An exposed stretch of protein backbone is a difficult thing to bind: its amides and carbonyls are already satisfied by water, so a partner must replace those hydrogen bonds while accommodating the side chains around them. Here such a site, lined with both nonpolar and charged residues, belonged to a bacterial UDP-2-acetamido-3-amino-2,3-dideoxy-D-glucuronate N-acetyltransferase, and the partner was an 87-residue minibinder. All structures and mutational effects were inferred from computational predictions, and none was measured.

Target sequence: MTDRFPNVRVHPTALIEEGVSIGAGTSIWDNVHVRGPETSIGRDCIVGEKSCIAYGVSIADRVKINAFVYICNAVTIEEGVMISAGTIFTNDRFPRATTADLKSLRSSAPDETTLPTRVRRGSTLGAGCVVGCGFEIGQFAMVGMGSLITRSS

Starting binder sequence: GSSRNVAVMAEPAGDGWEVAVYQPAVDEDERTANGFPKLDLISSEPLIVKTFEEAEKLVNIISARYQAGEELPEDFDVDAALDAADQ

The two are predicted to dock like this:
């Protein structure tokens, strides 16, 4: 078996797509799905089981992502951030499955209206937060469990 | 249900920490530029503590209170709440 990520602990059930980089010392737990292209995970991180990380996500060093976290595209997570279990990042301002006449699915591809989200260094998101797209969580901010985050701090 | 969707946030402020509570605006037409529900500040006064550990405790105390369907009283005593949490 070719060691695709030297000095990274990757559980055999994890699925890590092409175009993903992962820094040394990081642990990827069971049933994690990291999508490519252009997703990067820094050094000495933990990605907890059954979390899903979309393409185009930037995660810096010493980030802890607990179980059952969903991180959508265009999210930047800075150094030392804690994302507690069950937190969900959304990237769709106006979610709809179809065109208004119900005749076709709307595109899932990102476009120029995709709003980036940034979680600044040292901040903590409590369990079960829901984060809207296009907001910034300030350095060392602490967000209580179950919070709906639709403002920058 | 009587529970509210609130956001409890602690942020560095000066040489201490400020904890605030927000909830979605009652008027559904109030939206951020991004199209999400606008959050209104519902804590009547700034809740100020000096240390990271106090801020962490206070965020947890307030979050648990709202999860239990309670509200933050207007005369909420920060020091008393922190003292009770140290038991």
């Amino acid at each position: 078996m070719t060691d695709r990520f030297p000095n990274v602990r990757v559980h055999p059930t994890a699925l890590i797509e092409e175009g993903v980089s992962i820094g040394a010392g990081t642990s990827i737990w069971d049933n994690v799905h990291v999508r490519g292209p252009e997703t990067s995970i820094g050094r000495d991180c933990i990605v907890g089981e059954k979390s899903c990380i979309a393409y185009g996500v930037s995660i810096a060093d010493r980030v802890k992502i607990n179980a059952f976290v969903y991180i959508c595209n265009a999210v930047t997570i800075e150094e030392g951030v804690m994302i507690s279990a069950g937190t969900i990042f959304t990237n769709d301002r106006f979610p709809r499955a179809t065109t208004a006449d119900l005749k076709s699915l709307r595109s899932s591809a990102p476009d120029e209206t995709t709003l980036p989200t940034r979680v600044r260094r040292g901040s903590t998101l409590g369990a079960g937060c829901v984060v809207g797209c296009g907001f910034e969580i300030g350095q060392f901010a602490m967000v209580g469990m179950g919070s709906l985050i639709t403002r920058s701090s | 249900g009587s529970s509210r969707n609130v956001a409890v946030m602690a942020e560095p402020a000066g040489d201490g920490w400020e904890v605030a509570v927000y909830q979605p605006a009652v008027d559904e037409d109030e939206r951020t530029a991004n199209g999400f529900p606008k959050l209104d500040l519902i804590s009547s006064e700034p809740l100020i503590v000096k240390t990271f550990e106090e801020a962490e405790k206070l965020v947890n105390i307030i979050s648990a209170r709202y999860q239990a369907g309670e509200e933050l009283p207007e005369d909420f005593d920060v020091d008393a709440a922190l003292d009770a949490a140290d038991q």

In the starting model, Val8 and Ala10 of the binder's first strand paired with the backbone of target Gly144 and Met142. Binder Trp17, Phe52 and Ala55 gathered around that methionine, while a long binder loop lay against target Arg93, Phe135 and Thr150. A script chose the mutations, and each was made in the current lead, the best design up to that point, and compared with it.

Round 1 introduced L39S at a loop leucine that rested against target Arg151. The mutation was predicted to be tolerated, without benefit, and was not kept. Serine stayed in contact with Arg151 and hydrogen-bonded to target Thr150, while binder Met9 picked up target Val143 and Ser153. These gains may have offset the loss of nonpolar surface.

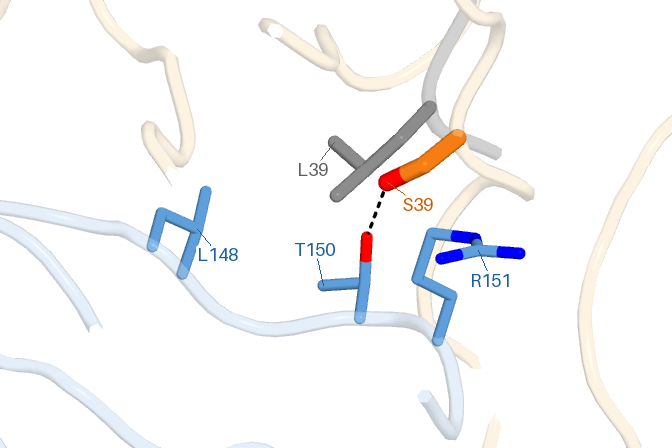
L39S beside target Leu148, Thr150 and Arg151, with the old side chain in gray, the new one in orange and target residues in blue. Here and below, any dashes link polar atoms that lie close in one sampled model; a bond that most other predictions lack is treated as absent in the text.

In round 2, Y22F removed the hydroxyl from a second-strand tyrosine that both lay against target Arg151 and hydrogen-bonded to it. Predicted binding was essentially unchanged, and tyrosine stayed. The phenylalanine ring preserved the packing, suggesting that the lost hydrogen bond had contributed little.

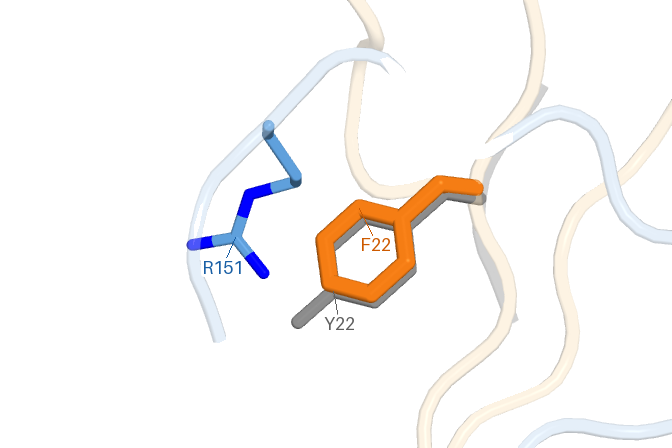
Y22F shown with target Arg151.

Round 3 tested M9L in the first strand, where methionine contacted target Ile149. The predicted effect was neutral, leaving the current lead in place. Leucine touched target Ser153 instead, so the particular contact with Ile149 appeared dispensable.

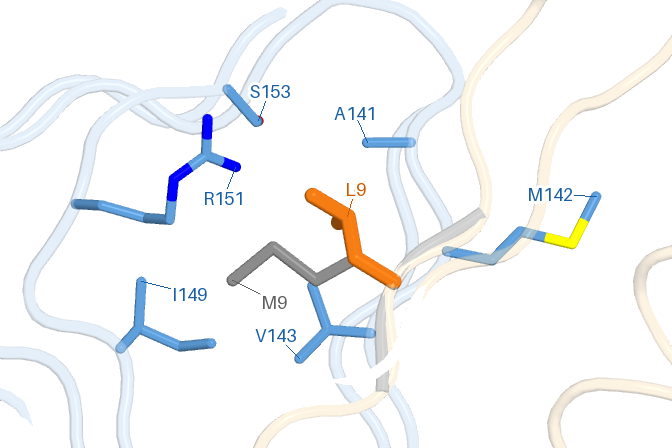
M9L among target Ala141, Val143, Ile149 and Ser153.

Round 4 made P37A at a loop proline whose backbone hydrogen-bonded to target Thr150. Predicted binding was much stronger, and this variant became the current lead. The binder shifted on the target, with Ala37 forming a main-chain hydrogen bond to target Gly134 and settling against Phe135. Unlike proline, alanine has an amide hydrogen to donate and fewer conformational restrictions, either of which could have enabled the pairing.

The rearrangement reached beyond the loop. Binder Asn5 bonded to the backbone of target Thr150, and binder Ala7 and Met9 met target Ile149 and Val143, respectively. Meanwhile, binder Glu11 left target Ser153, and binder Tyr22 left target Arg151.

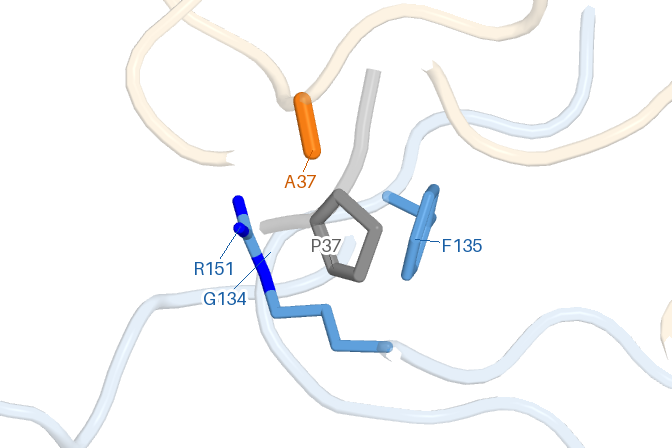
P37A near target Gly134, Phe135 and Arg151, with the earlier binder superimposed on the new pose.

In round 5, N34E replaced a loop asparagine that now only grazed target Arg120 and Glu136. The modelled interface neither improved nor deteriorated appreciably, and the mutation was dropped. Glutamate formed a salt bridge with Arg120 but also approached the negatively charged Glu136, so attraction and repulsion may have cancelled.

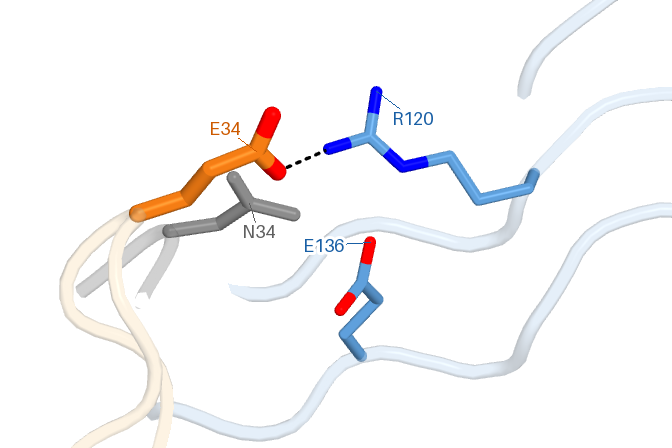
N34E with target Arg120 and Glu136.

Round 6 placed A10I in the first strand, where alanine paired with the backbone of target Met142 and nestled against that residue. The mutation was predicted to destabilize the complex severely and was discarded. No reliable binding arrangement emerged, so new contacts could not be assigned. Crowding of the paired backbones by the larger side chain was one possible cause.

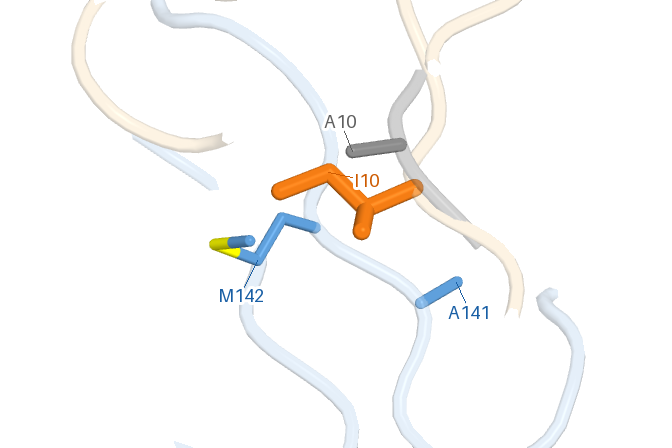
A10I near target Ala141 and Met142, with the variant superimposed on the earlier design's pose.

Round 7 tried A10V at the same alanine facing target Met142. Predicted binding was much weaker than for the current lead, and alanine was retained. Again the binder could not be placed with confidence. Valine and isoleucine both branch at the β-carbon and generally suit strands, which pointed to a shortage of room more than to a poor fit with the secondary structure.

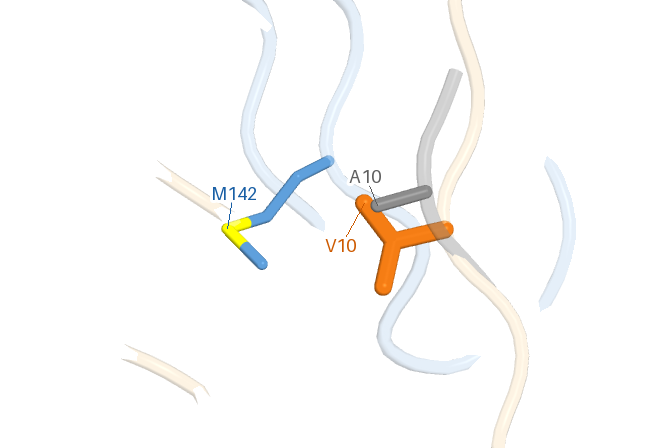
A10V beside target Met142, with the variant overlaid on the earlier design's pose.

In round 8, A55M lengthened a first-helix residue that had only marginal contact with target Met142. The predicted effect was negligible, and the current lead stood. The new methionine reached Met142, but binder Ala10 and Trp17 lost their packing against it, and binder Glu11 lost contact with target Ala141. The longer side chain seemed merely to trade existing contacts for its own.

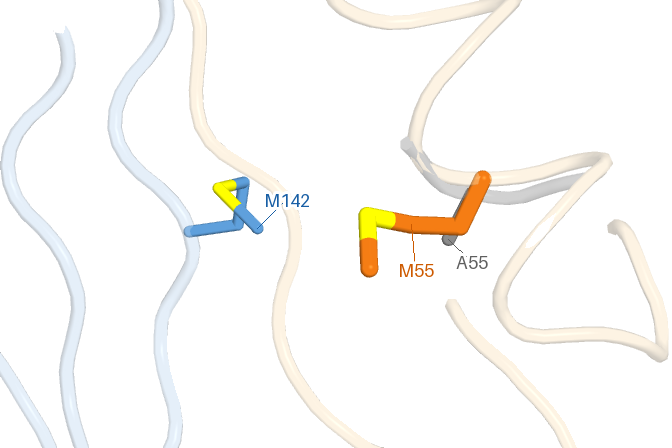
A55M shown with target Met142.

Round 9 introduced F36D at a loop phenylalanine lying against target Arg118, Phe135 and Glu136. The modelled interface deteriorated sharply, and the mutation was rejected. Aspartate made a salt bridge with Arg118, but it lost Phe135 and sat against the like-charged Glu136. The ion pair probably could not repay both the repulsion and the missing aromatic packing.

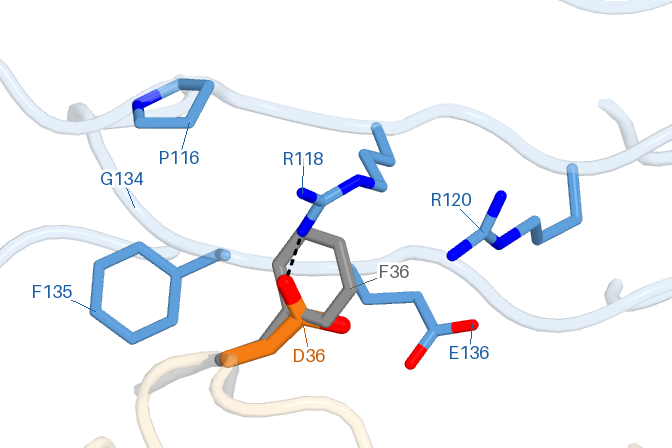
F36D among target Arg118, Arg120, Phe135 and Glu136.

Round 10 made A10M, putting an unbranched side chain at the strand position paired with target Met142. This was predicted to be highly damaging and was not carried forward. The binder moved: Met10 lay against target Phe140, and binder Val8 took over the backbone pairing with Met142. Binder Val6 lost its pairing with target Leu148, binder Ala7 left target Ile149, and binder Asn5 exchanged target Thr150 for Ser147 and Leu148. This apparent slip in strand register suggested that size, with or without branching, was the difficulty at position 10.

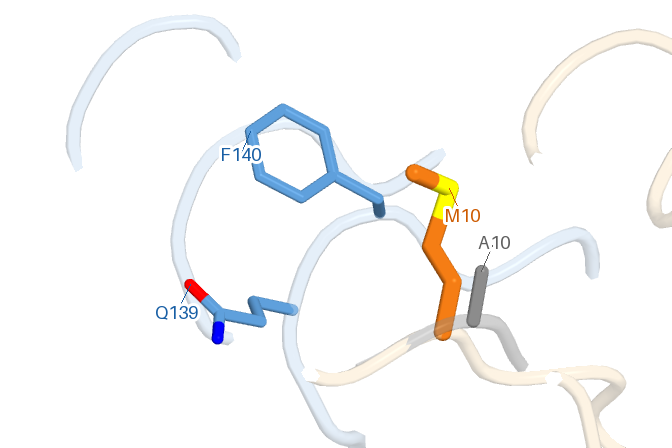
A10M near target Gln139 and Phe140, with the earlier binder superimposed on the new pose.

In round 11, F36N substituted a neutral amide for the ring that contacted target Arg118, Phe135 and Glu136. The predicted effect was negative, so phenylalanine remained. Asparagine hydrogen-bonded to the backbone of target Gly134 and still touched Phe135 and Glu136, but no longer Arg118. Since an uncharged replacement also fell short, the ring's broad surface probably mattered in its own right.

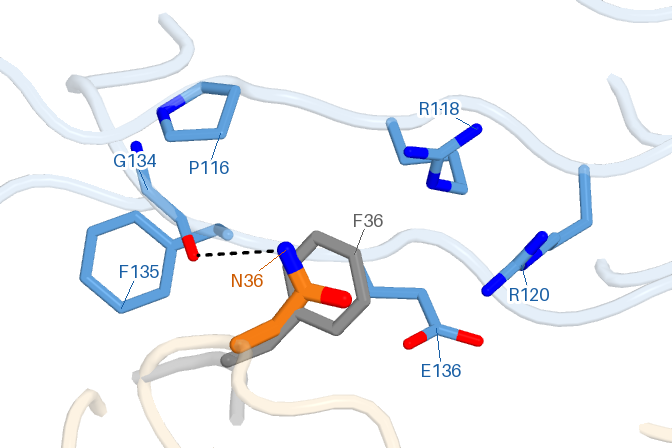
F36N with target Arg118, Gly134, Phe135 and Glu136.

Round 12 tested M9W at the strand methionine, which in the current lead rested on target Val143. Predicted binding was weaker, and the variant was set aside. Tryptophan kept Val143 and also reached target Ile137, Ala141 and Ile149. These wider contacts did not explain the result, although the bulky indole may have fitted awkwardly.

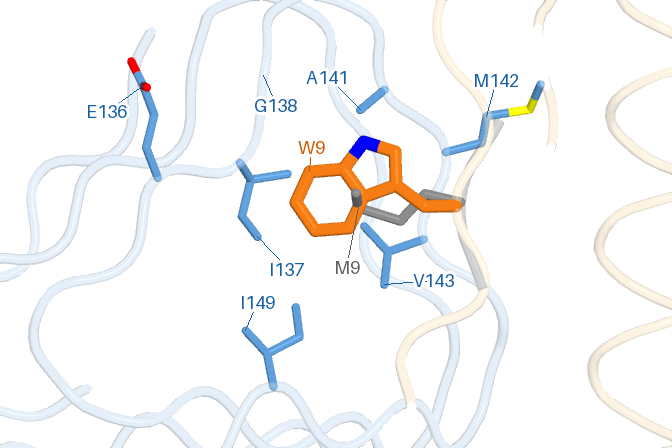
M9W among target Ile137, Ala141, Val143 and Ile149.

In round 13, E28G removed a loop side chain that formed a salt bridge with target Arg93, lay against Arg151 and hydrogen-bonded to Ser153. The change was predicted to be tolerated but offered no advantage, and glutamate was kept. Glycine replaced those interactions with a backbone hydrogen bond to Arg151. The glutamate's polar contacts may have been worth little in competition with water.

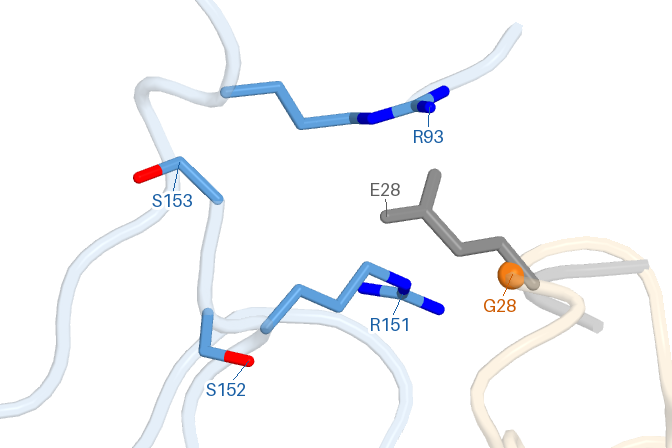
E28G near target Arg93, Arg151, Ser152 and Ser153.

Round 14 introduced V59W in the first helix, where valine lightly brushed target Met142, Val143 and Gly144. The predicted effect was strongly negative, and valine stayed. The prediction gave no dependable placement of the binder. Because this position lay close to the paired strands, tryptophan may have obstructed their approach or disturbed the binder's own fold.

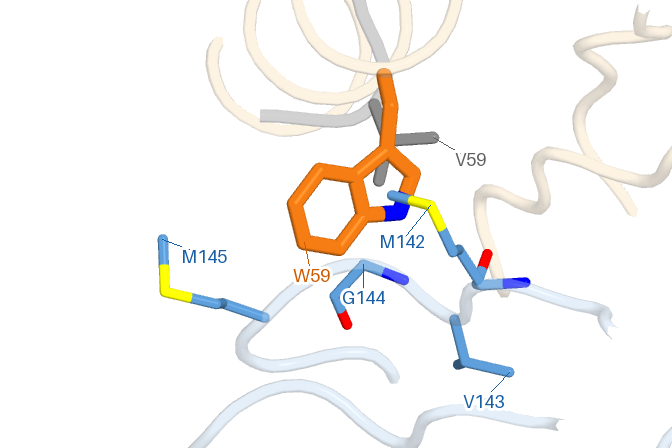
V59W beside target Met142, Val143, Gly144 and Met145.

Round 15 made A25P at a loop alanine with no consistent target contact. The mutation was predicted to stabilize the complex and joined P37A in the current lead. Pro25 itself only skimmed target Thr150, Arg151 and Ser152, but binder Glu28 gained hydrogen bonds to the backbone and side chain of Ser152. Contacts of binder Asn5, Ala7 and Pro24 with target Thr150, Ile149 and Phe135, respectively, were lost. The benefit was plausibly indirect, with consecutive prolines stiffening the loop in a suitable shape.

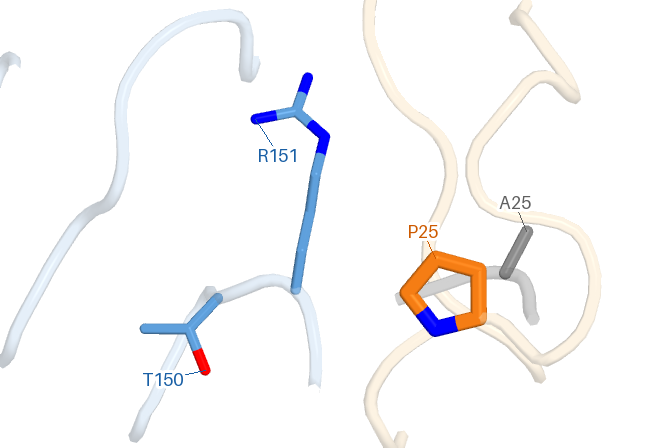
A25P shown with target Thr150 and Arg151.

In round 16, M9I replaced the strand methionine that contacted target Val143. Predicted binding remained about the same, and the mutation was not adopted. Isoleucine held on to Val143, while binder Pro25 gained a backbone hydrogen bond to target Ser152 and binder Glu28 lost its bond to that serine's side chain. Taken with leucine and tryptophan, this suggested that position 9 accepted varied nonpolar shapes of moderate size.

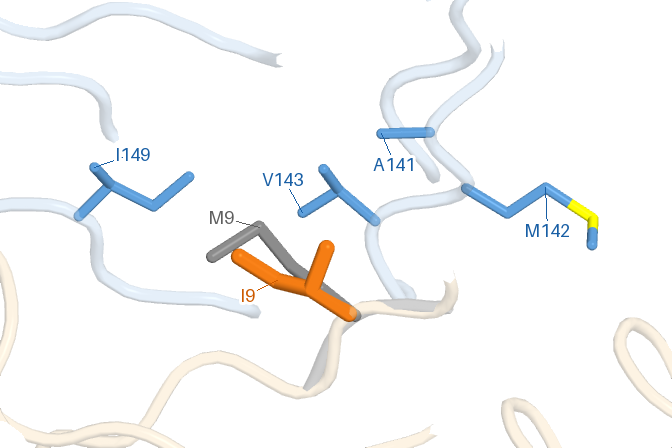
M9I among target Ala141, Met142, Val143 and Ile149.

The best design overall was A25P/P37A, which had a confidently modelled interface and much stronger predicted binding than the starting binder.

Final binder sequence: GSSRNVAVMAEPAGDGWEVAVYQPPVDEDERTANGFAKLDLISSEPLIVKTFEEAEKLVNIISARYQAGEELPEDFDVDAALDAADQ

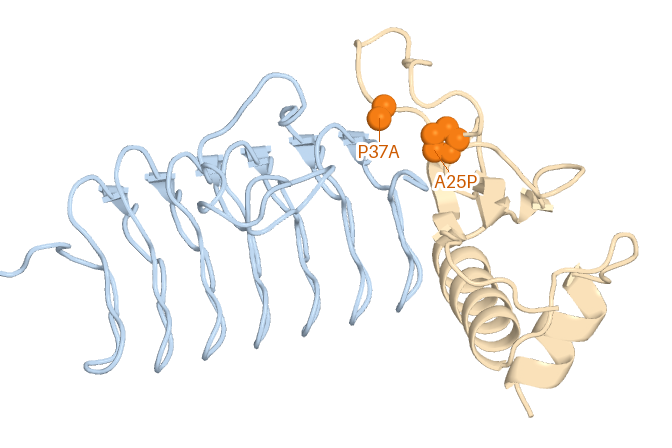
The whole final complex, with the target in pale blue, the binder in pale orange and the side chains changed by A25P/P37A as orange spheres.

For this target, the predictions favored a binder built on backbone pairing, with binder Val6, Val8, Ala10 and Ala37 bonded to target Leu148, Gly144, Met142 and Gly134, respectively. They favored a very small side chain at binder position 10, a medium nonpolar one at position 9, and an aromatic ring at position 36 against target Arg118, Phe135 and Glu136. Binder Trp17 and Phe52 flanked target Met142 in the model, though neither was varied. The preference for proline depended on location: it was favored at position 25, on the fringe of the interface, whereas alanine was much preferred at position 37, where the backbone could pair with the target.

Changes to polar contacts at binder positions 22, 28, 34 and 39 made little predicted difference, as did a longer side chain at position 55. The predictions argued against enlarging Ala10, placing tryptophan at position 9 or 59, and exchanging Phe36 for a small polar or acidic residue, even one that offered a new hydrogen bond or salt bridge.